A tryptophan, with its broad, flat indole ring, is the landmark of the site we are looking at. It sits on a strand in an Ig-like domain of rat mucosal addressin cell adhesion molecule 1, and our binder is a nanobody of 126 residues.

Here is the target: PSTPLSSEGPCYPEIHQNPEADWELLCEASCGSGVTVHWTLAPGDLAAYHKREAGAQAWLSVLPLGPIPEGWFQCRMDPGGQVTSLYVTG

And here is the starting nanobody: QVQLVESGGGLVQAGGSLRLSCAVSGRTSSIYAMGWFRQAPGKEREFVATILWSGGSTLYADSVKGRFTISRDTAKNMVFLQMNSLKIEDTALYYCAVDELPSDGLILVSFGYDYWGQGTQVTVSS

Nothing here is measured in a laboratory: every structure and every effect on binding is a computed prediction. Residues are numbered straight along each chain, with no antibody scheme.

That tryptophan is W72, and the nanobody's CDR2 gathers around it. CDR1 meets the target's L86 and Y87, CDR3 runs along the target strand from E14 to Q17, and framework residues rest on the target's Y12. Each mutant is made from the best design so far, which I'll call the template, and is compared with it.

We begin with T50A in CDR2, where the threonine lies against the target's W72. This mutant ranks lower, so the template stays. The prediction finds no reliable placement for it on the target. Alanine has only a methyl group to offer, and probably leaves the indole ring poorly supported.

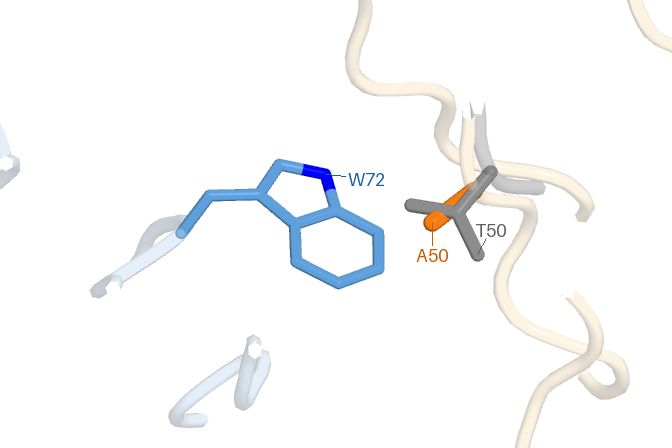
Close-up of T50A beside the target's W72, with the old side chain in gray, the new one in orange and target residues in blue. These views use one predicted model apiece and draw its polar contacts as dashes; the discussion ignores those that don't recur across predictions.

Over in CDR1, Y32Q replaces a tyrosine that rests on the target's L86 and hydrogen-bonds to the backbone of Y87. It is predicted to bind worse, and we keep the tyrosine. No trustworthy complex emerges. Glutamine can make hydrogen bonds too, but presumably cannot stand in for a ring against a leucine.

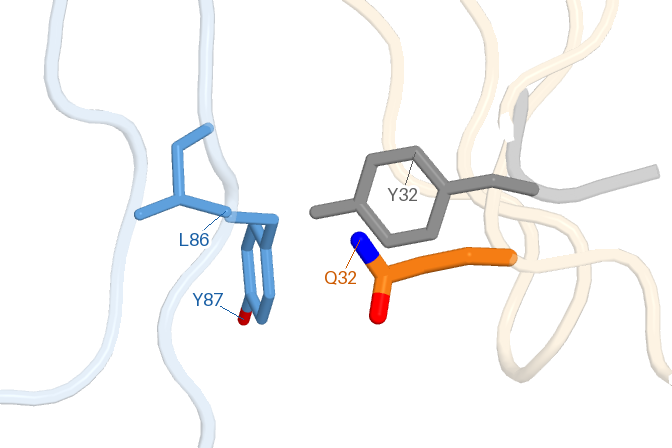
The Y32Q mutation, shown with the target's L86 and Y87.

Now to CDR3 and V109K, at a valine that touches the target's H16. The mutant ranks higher and becomes the template. Its lysine lies along the target's Q17 and P19, and its backbone hydrogen-bonds to that of Q17. At the start, binder residue 108 made that backbone bond, so the loop appears to have slipped into a new register. A long, flexible side chain may suit this arrangement by reaching toward the proline.

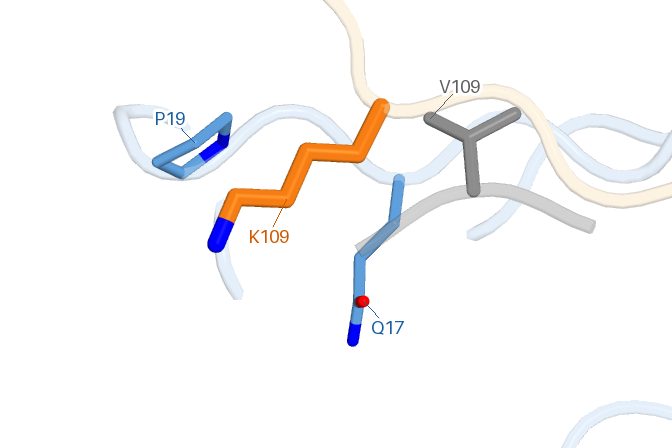
V109K with the target's Q17 and P19, the earlier binder superimposed on the new pose.

At the same position, K109R exchanges that lysine, with its contacts to the target's Q17 and P19, for the other long, positive residue. The ranking is essentially unchanged, and lysine stays. Arginine keeps the backbone bond to Q17 and the contact with P19, though it no longer packs against Q17. The exact shape of the charged tip seems to matter little.

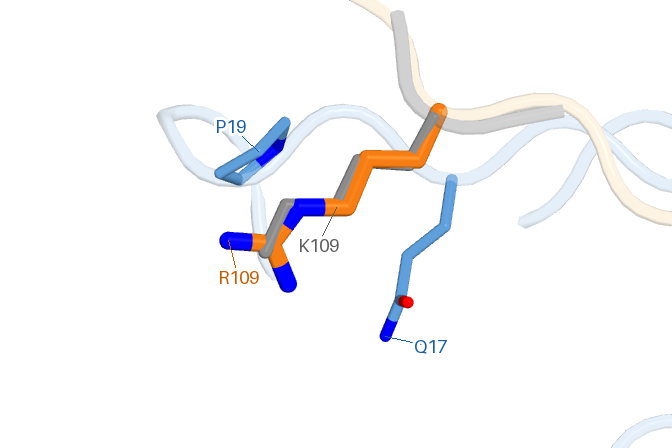
K109R alongside Q17 and P19 of the target.

Next door, L108V shortens a leucine that now sits against the target's H16 and N18. Predicted binding improves, and we carry the valine forward together with K109. Valine touches the same residues, while the binder's I107 picks up a contact with the target's E20. Perhaps a more compact nonpolar side chain lets this stretch of loop settle closer.

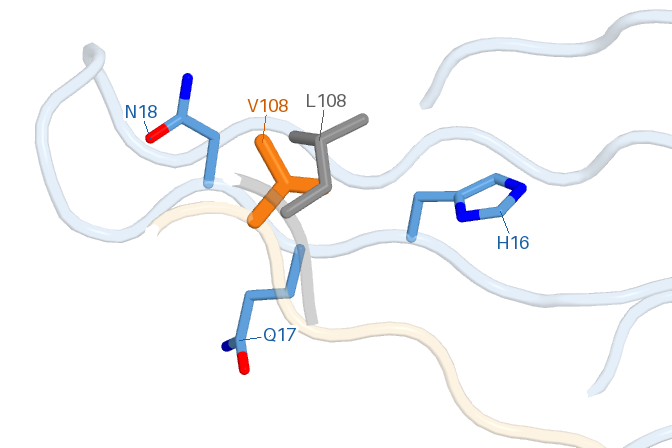
L108V, with target residues H16, Q17 and N18.

Further along CDR3 comes Y113M. In the template, this tyrosine leans on the target's Y12 and T84. The mutant ranks far lower and is set aside. It has no dependable docked arrangement to inspect, but a likely explanation is that methionine, although hydrophobic, supplies neither a rigid aromatic face nor a hydroxyl.

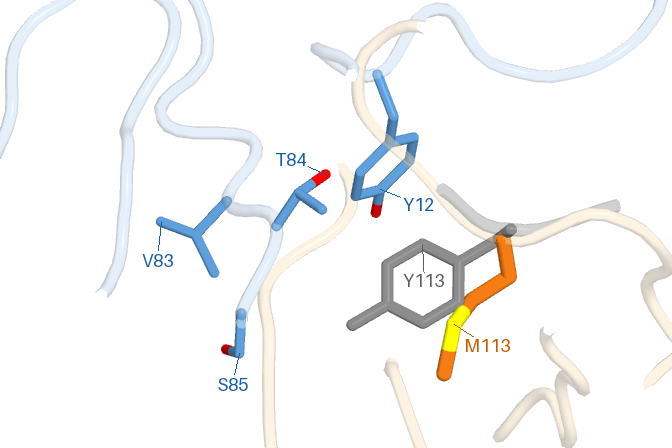
Y113M overlaid on the template's pose, near the target's Y12, T84 and S85.

Back in CDR2, L52Y puts a tyrosine where leucine contacts the target's W72 and Y87. Here the prediction is for much worse binding, and leucine remains. The complex cannot be modelled with any certainty. Adding a ring beside other rings can sound attractive, but there may simply be no room for it.

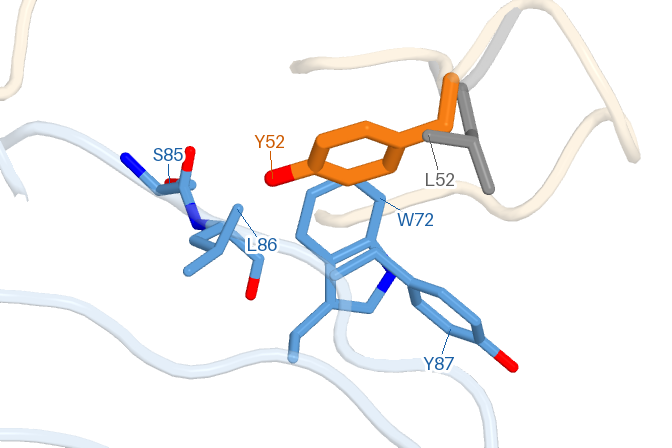
L52Y superimposed on the template's pose, with the target's W72, S85, L86 and Y87.

L59I, also in CDR2, alters a leucine that spans the target's L41, W72 and Q74. It too ranks far lower, leaving the template as it is. No convincing binding position is found. Leucine and isoleucine have the same atoms, so the likely problem is shape: isoleucine branches right next to the backbone, and may not spread across this patch as leucine does.

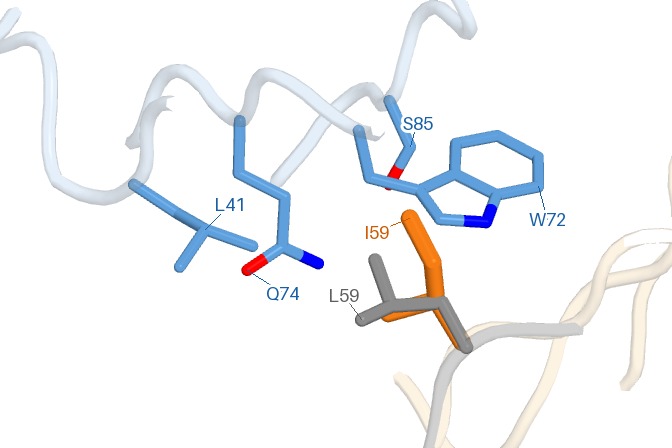
L59I placed on the template's pose, among the target's L41, W72, Q74 and S85.

We return to CDR1 with Y32R, at the tyrosine that covers the target's L86 and bonds to the Y87 backbone. This mutant is predicted to bind much worse, and we leave it behind. Its placement on the target is unresolved. Arginine has length and hydrogen-bond donors, but its charged end is probably a poor partner for the leucine.

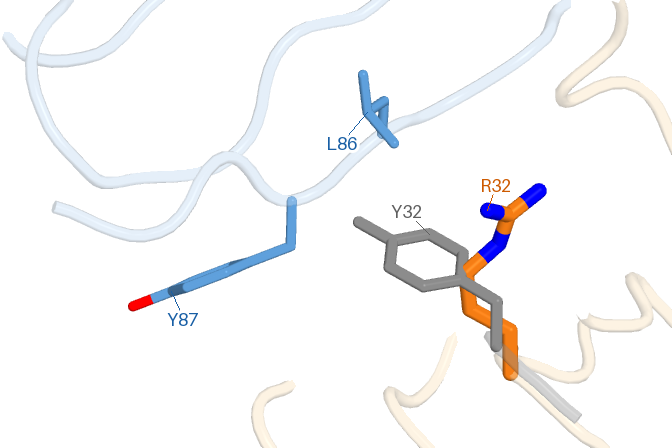
Y32R next to the target's L86 and Y87.

V108N brings a polar amide to the CDR3 position where valine meets the target's H16 and N18. The mutant ranks lower, and valine is retained. Asparagine only grazes the target's Q17, N18 and P19. The binder's F111 gains a contact with the target's I15, but the backbone bond from K109 to Q17 disappears, as do the contacts of binder L59 with target Q74 and binder Y113 with target Y12. This suggests that nonpolar packing at 108 helps seat more than its own stretch of loop.

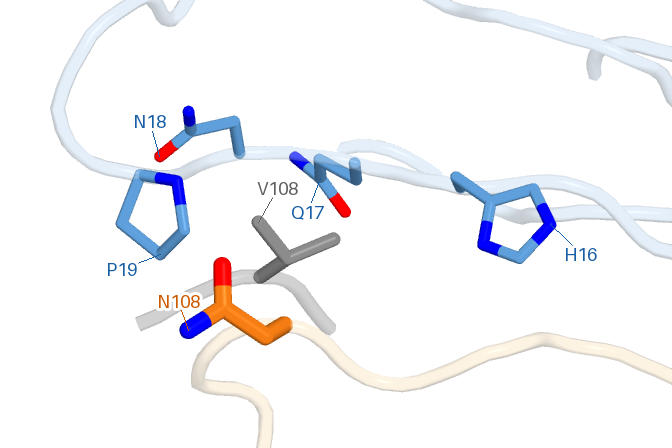
V108N with the target segment H16, Q17, N18 and P19.

D114G removes the side chain of a CDR3 aspartate that only brushes the target's L5. Predicted binding is much worse, so the aspartate stays. Glycine makes no lasting contact, and the nanobody shifts: its L59, I107 and V108 lose their contacts with the target's Q74, E20 and N18, respectively. The aspartate's own faint contact hardly explains this. It may help hold CDR3 in shape, whereas glycine would let the loop flex.

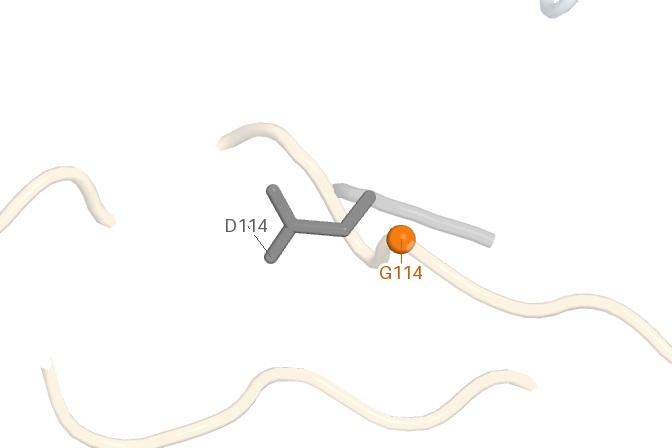
D114G, with no target residue near enough to be drawn.

With V108P we again change the valine that lies against the target's H16 and N18. The result ranks far lower and is not kept. The prediction cannot settle on a credible complex. Proline is compact and nonpolar, like valine, but it locks the backbone and removes an amide hydrogen, which could disturb the neighboring strand pairing.

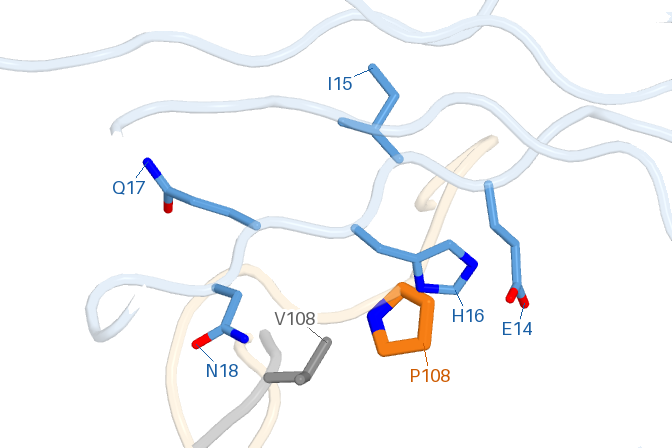
V108P overlaid on the template's pose, beside the target stretch from E14 to N18.

K109T places a short, branched residue where the lysine's backbone pairs with the target's Q17. The mutant is predicted to bind much worse, and we stay with lysine. Threonine makes only glancing contact with the target's I15 and H16, and the nanobody moves, pulling its F37, I107 and V108 off the target's Y12, E20 and N18, respectively. Notice that threonine is shaped like the original valine. Together, the variants suggest that this position prefers a long side chain, though they don't separate length from positive charge.

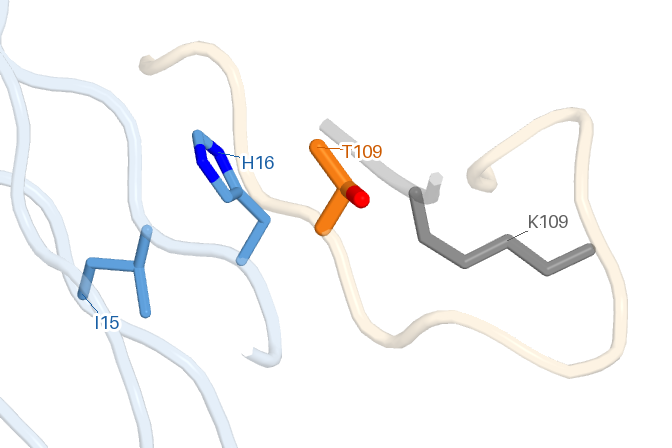
K109T with the target's I15 and H16, the earlier binder superimposed on the new pose.

Now T50I, at the CDR2 threonine that touches the target's W72. This one ranks higher, and it is our new template. Isoleucine keeps the W72 contact and also reaches the target's S85. Alanine, threonine and isoleucine thus form a sensible series, in which more nonpolar bulk seems to fill the space beside the indole more completely.

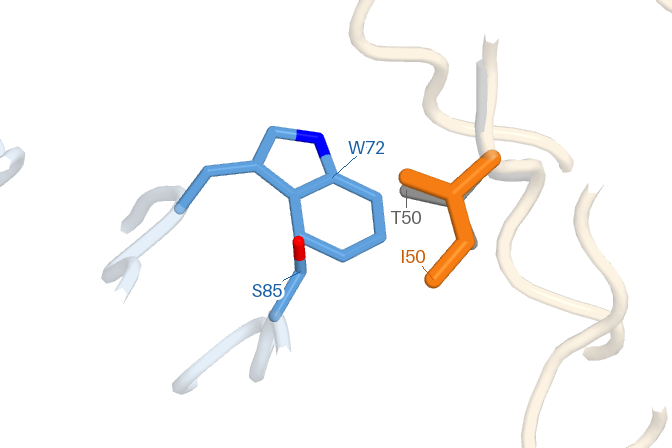
T50I against W72 and S85 of the target.

S57N enlarges a CDR2 serine that, in this template, contacts the target's Y87. Predicted binding is about the same, so serine stays. Asparagine touches both W72 and Y87, while the binder's framework W116 loses a contact with the target's G9. Either small polar residue seems acceptable here, and a new contact need not bring a net gain.

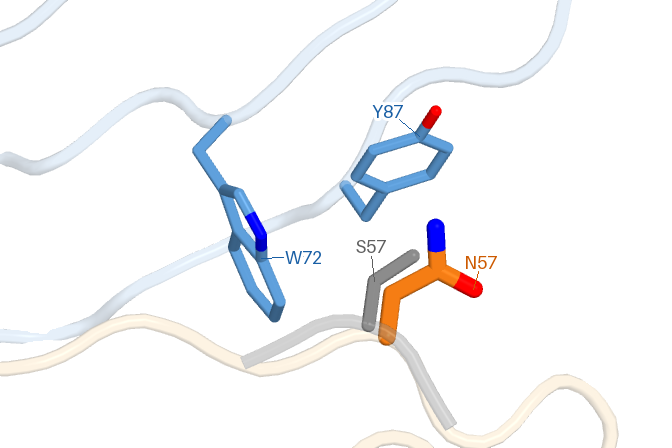
S57N with the target's W72 and Y87.

L52Y now comes up on the template carrying I50, with the leucine still against the target's W72 and Y87. Once more it ranks far lower and is dropped. Again there is no reliable model of the complex. The change at nearby position 50 does not rescue it, which fits the idea that tyrosine is too bulky here.

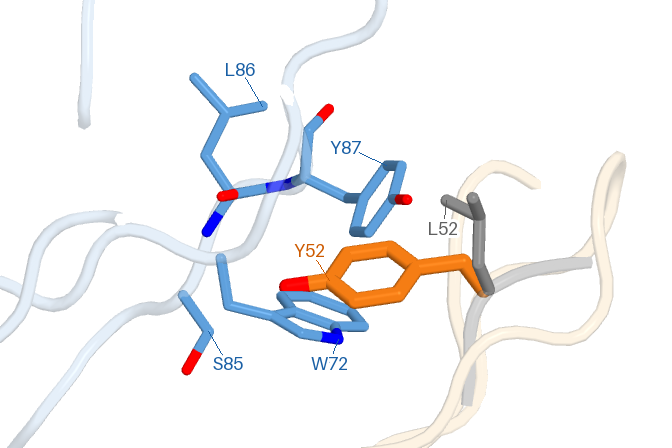
L52Y in the I50 background, overlaid on the template's pose with the target's W72, S85, L86 and Y87.

L52V takes that same leucine, touching the target's W72 and Y87, down in size. The mutant is predicted to bind better and takes over as the template. Valine holds both contacts, and the binder's S57 now reaches W72, although framework residues R45 and W116 lose contacts with the target's P10 and G9, respectively. Taken with the tyrosine result, this points to a tight space where a smaller side chain lets CDR2 nestle in.

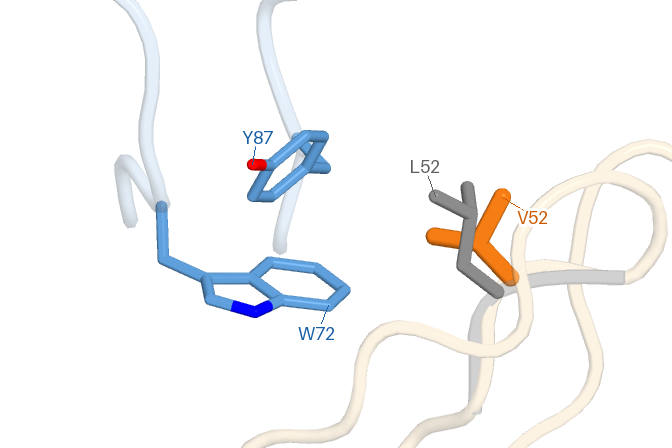
L52V beside the target's W72 and Y87.

Y32N puts a short amide in place of the CDR1 tyrosine that sits on the target's L86 and bonds to the backbone of Y87. It ranks far lower, and tyrosine is kept. No well-defined complex is predicted. Like glutamine and arginine, asparagine presumably cannot combine ring packing with a well-placed hydrogen bond.

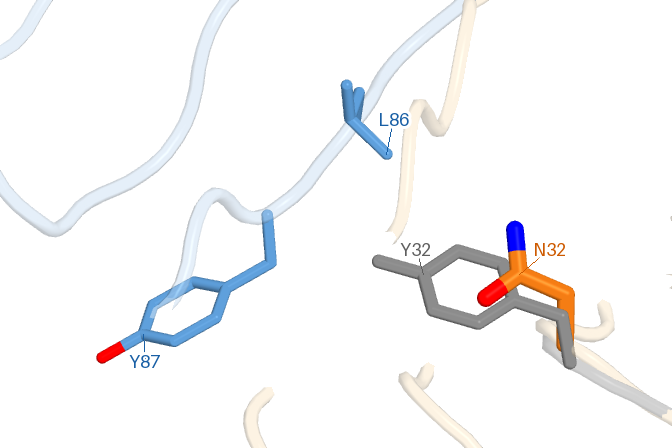
Y32N superimposed on the template's pose, with the target's L86 and Y87.

The best design overall, then, carries T50I, L52V, L108V and V109K. It ranks far higher than the starting nanobody, and its interface is predicted with confidence.

Here is its sequence: QVQLVESGGGLVQAGGSLRLSCAVSGRTSSIYAMGWFRQAPGKEREFVAIIVWSGGSTLYADSVKGRFTISRDTAKNMVFLQMNSLKIEDTALYYCAVDELPSDGLIVKSFGYDYWGQGTQVTVSS

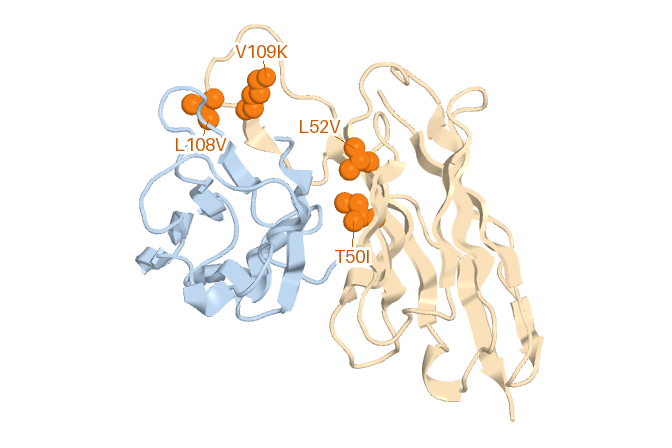
The whole final complex, with the target in pale blue, the binder in pale orange and the side chains that differ from the start as orange spheres.

So what does this target want from a binder? Around its W72, the predictions favor carefully sized aliphatic residues in CDR2: isoleucine at 50, valine at 52 and leucine at 59, with a small polar residue at 57. They also favor tyrosine at binder positions 32 and 113. In the final model, the first packs against the target's L86 and the second against Y12 and T84, and each hydrogen-bonds to the target's backbone, at Y87 and S85 respectively.

Along the target's I15 to Q17, the favored CDR3 pairs backbone to backbone through its residues 109 and 111, with a compact valine at 108 and a long lysine or arginine at 109. Framework residues F37 and W116 cover the target's Y12 in the model, though no mutant tests them.

The predictions argue against removing the rings at binder positions 32 and 113, shrinking 50, crowding 52 or moving the branch at 59. In CDR3, they disfavor asparagine or proline at 108, a short branched residue at 109, and glycine at 114, where the aspartate seems to matter even though it scarcely meets the target.